The target was a bacterial Knr4/Smi1-like domain-containing protein, and the sequence used may represent a single domain. Its site combined an acidic helical surface, a neighboring hydrophobic patch and a glycine-rich loop.

Target sequence: MARGEGLTRMPHHALIERMDAWLAANRADYHAALQPGVSDAALDAFEAKFSLKLPEAFRALYRWRDGQPNSSFDSLRDNRMFSALEDIADTKEMLDEMIGTDFEDPATWRRGWVPFLSNGGGSYLCVDIDAEGGGQPGQLIAFWKADEDRPVEHASVEAWLADLVASMEAGTIEFD

Starting binder, an 80-residue minibinder: MRERIKKLLEKLKEALKNKDKEKVRELFRKFVRHVEFAPGEEEVKEKADELKELLKKNGLFEEYEKRFDRLYKEFLKEKR

Predicted starting complex, target first:
Amino acid sequence: MARGEGLTRMPHHALIERMDAWLAANRADYHAALQPGVSDAALDAFEAKFSLKLPEAFRALYRWRDGQPNSSFDSLRDNRMFSALEDIADTKEMLDEMIGTDFEDPATWRRGWVPFLSNGGGSYLCVDIDAEGGGQPGQLIAFWKADEDRPVEHASVEAWLADLVASMEAGTIEFD
Amino acid sequence: MRERIKKLLEKLKEALKNKDKEKVRELFRKFVRHVEFAPGEEEVKEKADELKELLKKNGLFEEYEKRFDRLYKEFLKEKR
């Protein structure tokens, strides 16, 4: 019966539930500070604004919680803060406007990138919506302000969730 | 980036003159995102100082105080 239920749900829903439980048990203050999830309408507006299609796992993540508040400096993992959708939109608008001006190399920043985790100093983990520069659509790439390398860190938002949850439950997670 | 921050500050001045509080909030968020991208530059700090004083002059600083505290602690005074 439990196996059948797992087969009928998208895997990211189960991963989000495990993350929620782990945070509530192990990082209660961080968990309590997370902002209420956004509506589908807010996600649709984001997609329309940037002419892109968000992965279902990304949408599920932001329906669960809308990132951490700007008054919080605590990292979710790896010195990265979990950005609210509105903050993502502001960051992406800024970076997209720098294409062809501040960013002369077309590989520096691409319109298909959605910067959902931030270190607070100009580095981001991004969803690479269309893989314009190669790889798989939906892969996660690191943007480093001071470094030209744009490594693929995860195959998808779902893969990132699985890795995050595994690190939480194994007790190997590093926040900085 | 300097010119982008300067232009945002000018738009903020205009929104403040027009008493358009929602536009001030929108432009302030954009200002913060640009400053985060250019931390530790003295001219950027000067523009942030100028905006802080403008918000105080218009009786609005209390609403933005936490965001300014973060901005100064994380991005204007210490490079990351």

All structures and outcomes described here were predicted by computation, and none was measured. Each round compared one substitution in the binder with the parent, the best design up to that point.

## Round 1: R33M

With R33M, predicted association was disfavored relative to the parent. R33, in binder helix 2, had formed a salt bridge with target D87 and rested against D90 and T91. Methionine is long but uncharged, so loss of the bridge was a plausible cause, although the variant could not be placed reliably.

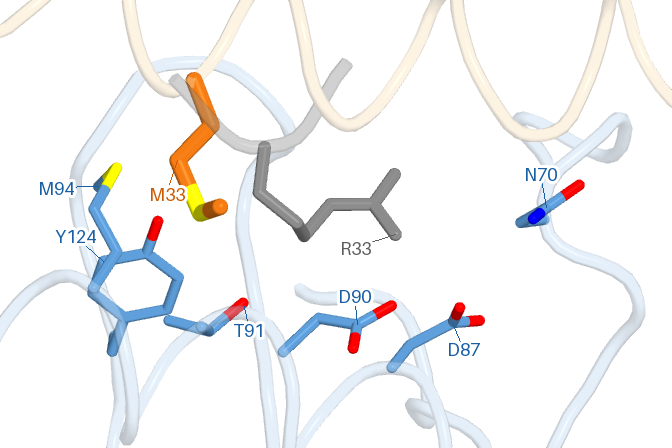
R33M near target D87, D90 and T91, with the old side chain in gray, the new one in orange and target residues in blue. Throughout, dashed lines are the polar contacts of just the one model drawn; a bond that most other predictions lack is treated as absent in the text.

## Round 2: R4K

R4K lowered predicted binding. From binder helix 1, R4 had formed salt bridges with target E97 and D102 and hydrogen bonds with T101 and the E97 backbone. The variant's binding geometry was uncertain. Lysine kept the charge but probably could not serve as many partners as the broad guanidinium group of arginine.

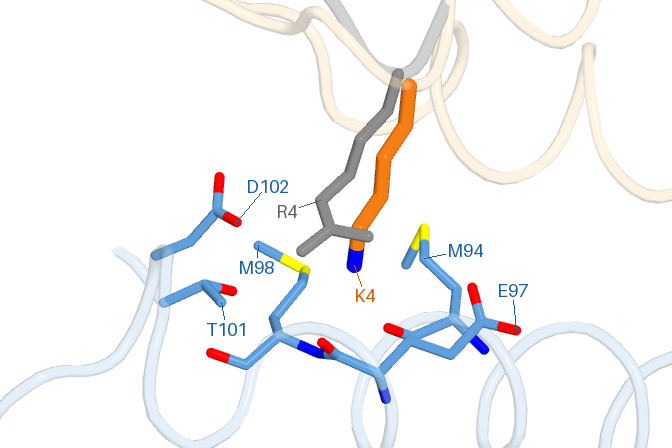
R4K, laid onto the parent's pose, near target E97, T101 and D102.

## Round 3: F75V

F75V improved predicted affinity and was carried forward. In binder helix 4, F75 had lain against target G120 and G121, whereas valine only grazed G120. Binder R33 also lost its contact with target T91. These losses did not explain the gain, though a smaller side chain may have eased crowding at the glycine-rich loop.

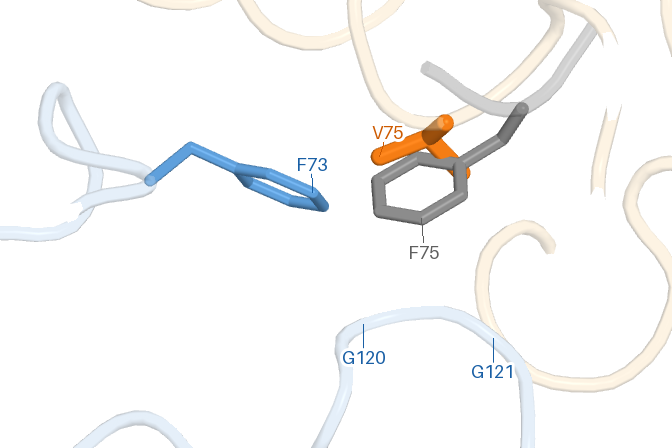
F75V beside target F73, G120 and G121.

## Round 4: R29K

R29K greatly hindered modelled binding. R29, in binder helix 2, had leaned on target E86 and formed salt bridges with both E86 and D90. No dependable pose emerged for the variant. In this parent, the shorter lysine may have been unable to span the two carboxylates.

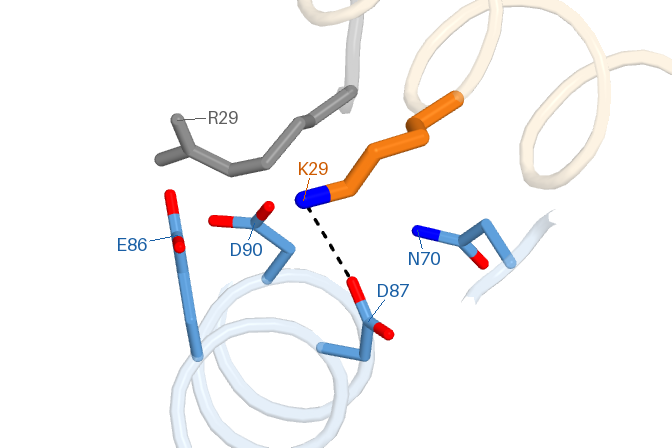
R29K near target E86, D87 and D90.

## Round 5: E36H

The computed verdict on E36H was a loss. E36, in binder helix 2, had sat against target G120 and shared a backbone-to-backbone hydrogen bond with G122. A histidine ring may have fitted poorly so close to the loop, but the variant's placement was too uncertain to show this.

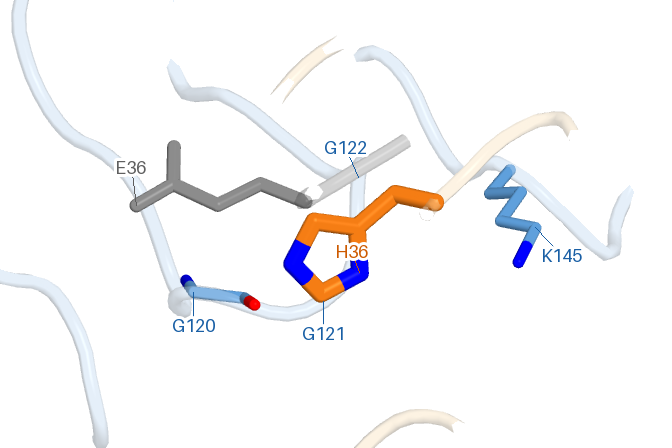
E36H beside target G120, G121, G122 and K145.

## Round 6: F37I

With F37I, predicted association was about on par with the parent, which was retained. In binder helix 2, F37 had contacted target M94, L95, M98, F103, G122, Y124, F143 and K145. Isoleucine kept only M94, L95 and M98, and the binder shifted.

Binder R29 gained a contact with target N70 and a salt bridge with D87, and binder E36 reached target G121. Salt bridges from binder R4 to target D102 and from binder K30 to target E93 disappeared. Gains and losses may have roughly cancelled.

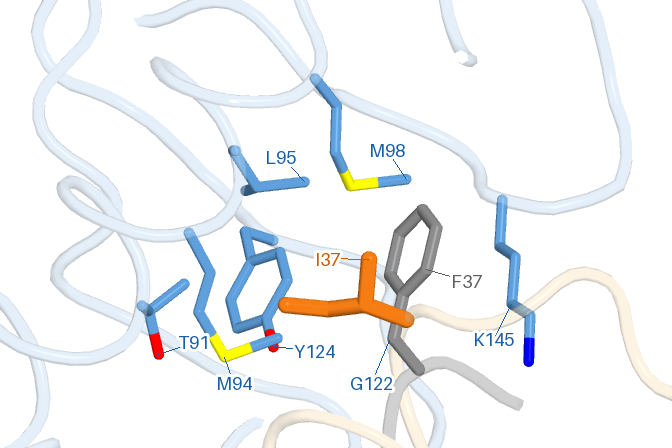
F37I among target M94, L95, M98 and Y124.

## Round 7: R4H

R4H sharply lowered predicted binding. In the parent, binder R4 had hydrogen-bonded to target T101 and paired with D102. Histidine is shorter and mostly neutral, so it probably replaced neither the reach nor the charge. The variant had no reliable pose against which to check this.

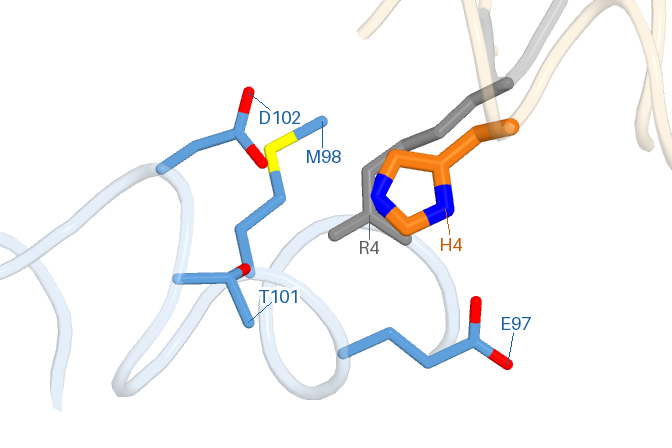
R4H near target E97, T101 and D102.

## Round 8: K30R

K30R weakened predicted affinity. K30, in binder helix 2, had formed salt bridges with target D90 and E93, but arginine only brushed these residues. Because the charge was unchanged, the result suggested that the size and shape of lysine better suited this acidic pair.

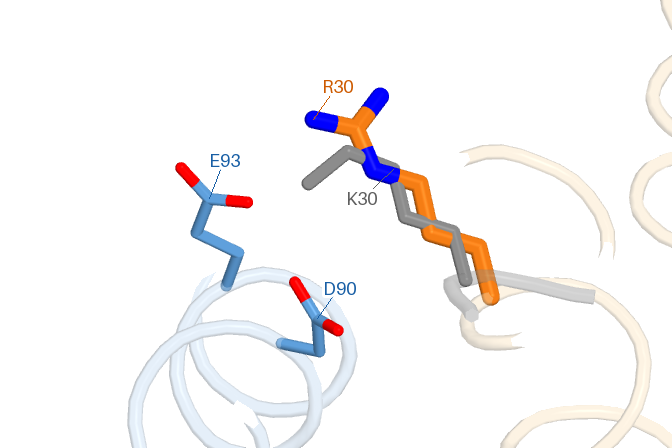
K30R beside target D90 and E93.

## Round 9: R33H

R33H hindered modelled binding. Binder R33 had formed a hydrogen bond with target N70 and a salt bridge with D87, while touching D90. Histidine contacted D87 and D90 and hydrogen-bonded to D87, and binder R29 gained packing against target D90. These contacts apparently did not compensate for the lost ion pair and N70 bond.

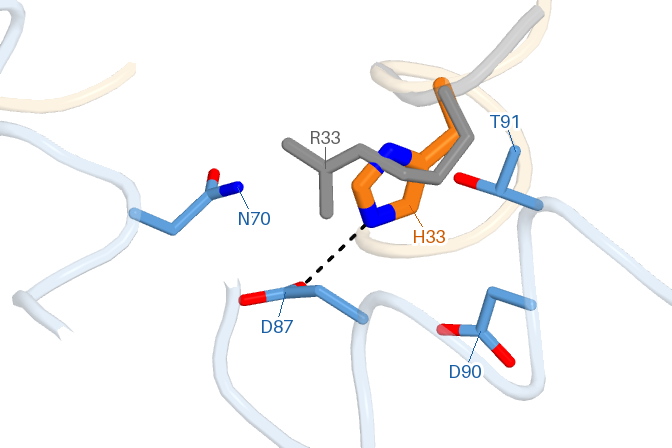
R33H near target N70, D87 and D90.

## Round 10: R70F

The computed verdict on R70F was a gain, and it joined F75V in the parent. In binder helix 4, R70 had contacted target S71 and F73 and hydrogen-bonded to the S72 backbone. Phenylalanine instead lay against F73 and G120, while binder R29 gained packing against target D90. An aromatic ring probably suited this surface because it could cover target F73 without the cost of partly burying a charge.

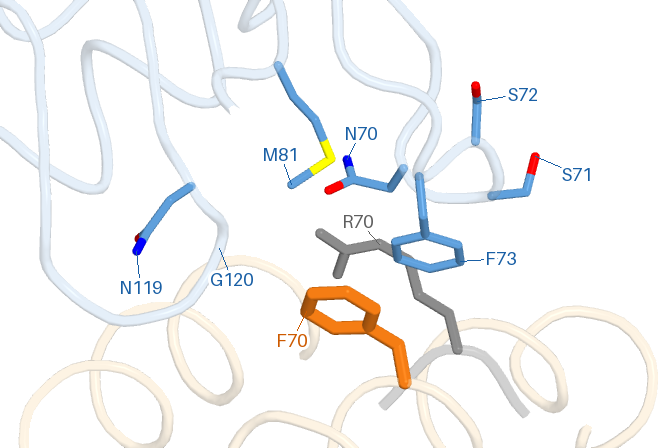
R70F among target S71, S72, F73 and G120.

## Round 11: R33N

With R33N, predicted association was less favorable than for the parent. Asparagine touched only target M94, giving up the arginine's hydrogen bond to N70, salt bridge to D87 and contact with D90. Binder R29 also lost its packing against target D90. As with methionine and histidine, the side chain probably lacked the necessary combination of length and positive charge.

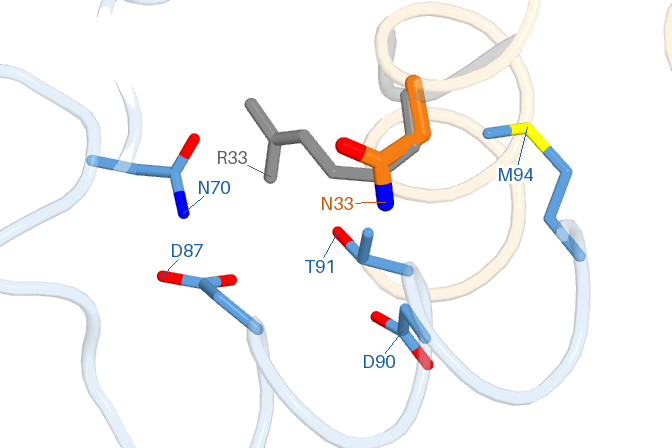
R33N near target N70, D87, D90 and M94.

## Round 12: E36Q

E36Q brought predicted binding far below that of the parent. Glutamine preserved the glutamate's contact with target G120 and added a hydrogen bond to its backbone, while binder R29 lost packing against target D90. These small changes did not account for so large a loss. The negative charge, also removed by E36H, may have mattered, perhaps through attraction to nearby target K145.

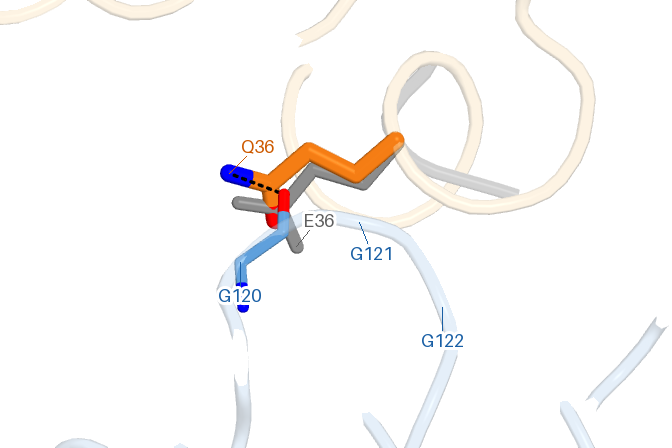
E36Q beside target G120, G121 and G122.

## Round 13: K30E

K30E greatly weakened predicted affinity. Binder K30 had rested on target D90 and paired with both D90 and E93. The variant could not be positioned with confidence, but a carboxylate facing these acidic residues would be expected to turn attraction into repulsion.

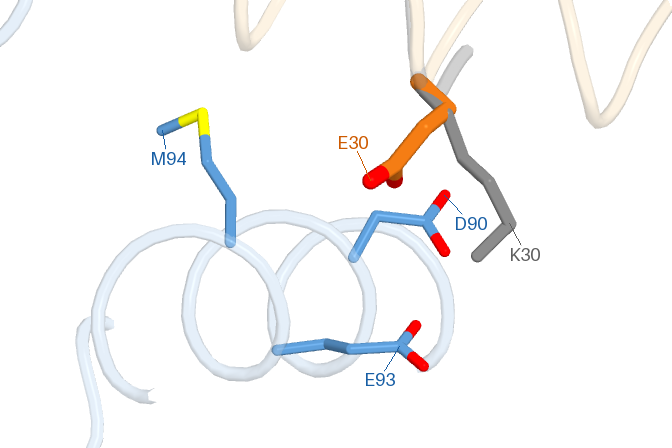
K30E, laid onto the parent's pose, near target D90, E93 and M94.

## Round 14: R29S

R29S was roughly neutral for modelled binding and was not kept. Binder R29 had made packing contacts and salt bridges with target E86 and D90. Serine instead hydrogen-bonded to D87 and D90, and binder R33 regained contact with target T91. These interactions may have offset the lost bridges, suggesting that this parent did not require a charge at position 29.

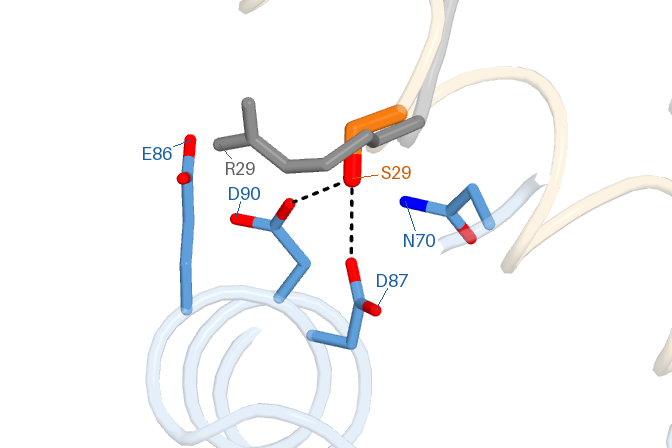
R29S near target E86, D87 and D90.

## Round 15: R29K

The computed verdict on R29K was about neutral this time, and the parent stayed unchanged. Lysine kept the salt bridge with target E86 but lost the one with D90. The same substitution had been very costly in round 4, and the two parents differed only by R70F. Better packing from helix 4 may have made the binder less dependent on R29.

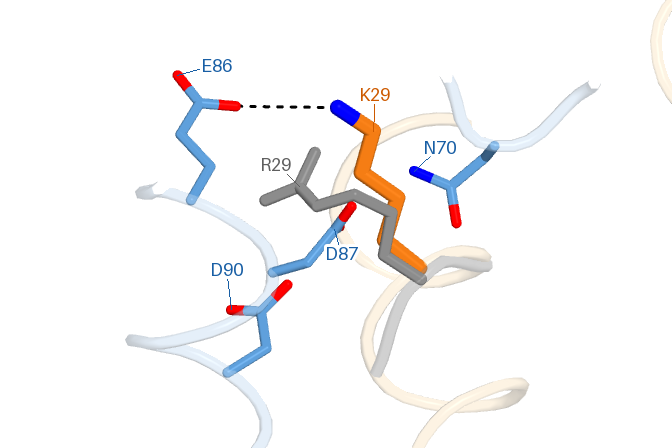
R29K beside target N70, E86, D87 and D90.

## Round 16: M1W

M1W sharply reduced predicted binding. At the binder's N-terminus, M1 had nestled against target M94 and M98, whereas tryptophan contacted only M98. The rigid, bulky indole probably adapted less well to this surface than a flexible methionine, although the lost contact alone hardly explained the size of the effect.

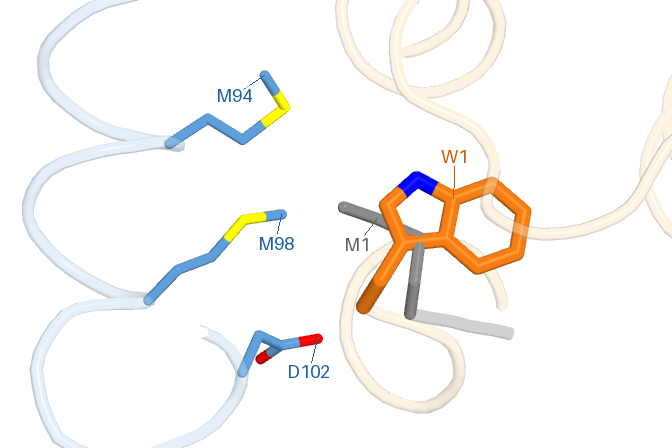
M1W near target M94, M98 and D102.

## Round 17: F37I

F37I improved predicted affinity in this parent and was carried forward. Isoleucine kept the phenylalanine's packing with target M94, L95, G122, F143 and K145, but not with M98, F103 or Y124. The backbone hydrogen bond to target K145 passed from binder residue 37 to E36, which also reached target G121. Binder R33 gained contact with target M94 as binder M1 lost it.

The smaller, branched side chain may have let helix 2 settle more favorably. Because F37I had been neutral in round 6, its benefit appeared to depend on R70F.

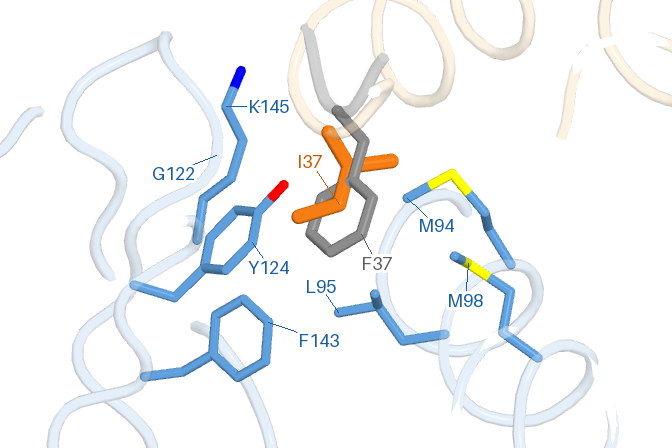
F37I among target M94, L95, G122, F143 and K145.

## Round 18: M1H

M1H hindered modelled binding and was not kept. Histidine preserved the methionine's contact with target M98 and its backbone hydrogen bond to D102. It also added packing against D102, and binder R4 reached target M98. The added contacts did not explain the loss, though both rings tried at this position fared worse than the flexible methionine.

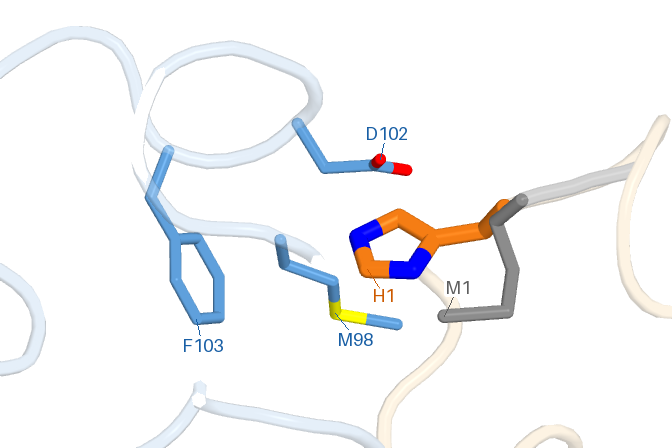
M1H near target M98, D102 and F103.

## Final design

The best design was the round 17 variant, carrying F37I/R70F/F75V. Its predicted binding was far better than that of the starting binder, and its interface was modelled with confidence.

Final sequence: MRERIKKLLEKLKEALKNKDKEKVRELFRKFVRHVEIAPGEEEVKEKADELKELLKKNGLFEEYEKRFDFLYKEVLKEKR

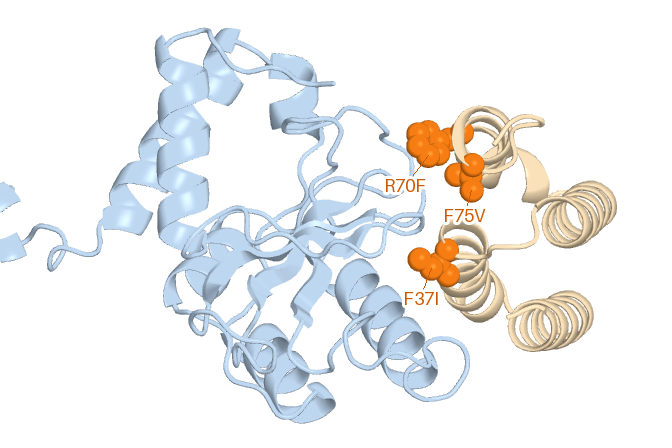
The final complex, with the target in pale blue, the binder in pale orange and the F37I/R70F/F75V side chains as orange spheres.

## What the target wanted from a binder

Along the acidic surface, the predictions favored specific basic side chains: binder R4 for target E97, T101 and D102, binder K30 for target D90 and E93, and binder R33 for target D87. Even exchanging lysine and arginine was unfavorable at positions 4 and 30. Binder position 29 was more permissive, accepting serine or lysine once F70 was present.

Elsewhere, the predictions favored binder I37 on the patch around target M94, L95 and F143, together with an aromatic F70 against target F73 and a small V75 near the glycine-rich loop. They also favored the binder's flexible M1 beside target M98 and its acidic E36 beside target G120. Binder H34 touched target M94 and binder R67 engaged target N70 and F73, but neither was varied.

The predicted liabilities in the binder were charge reversal at position 30, charge removal at 4, 33 or 36, and a ring at position 1. Additional contacts did not reliably signal improvement, and the effect of a substitution could change with the parent.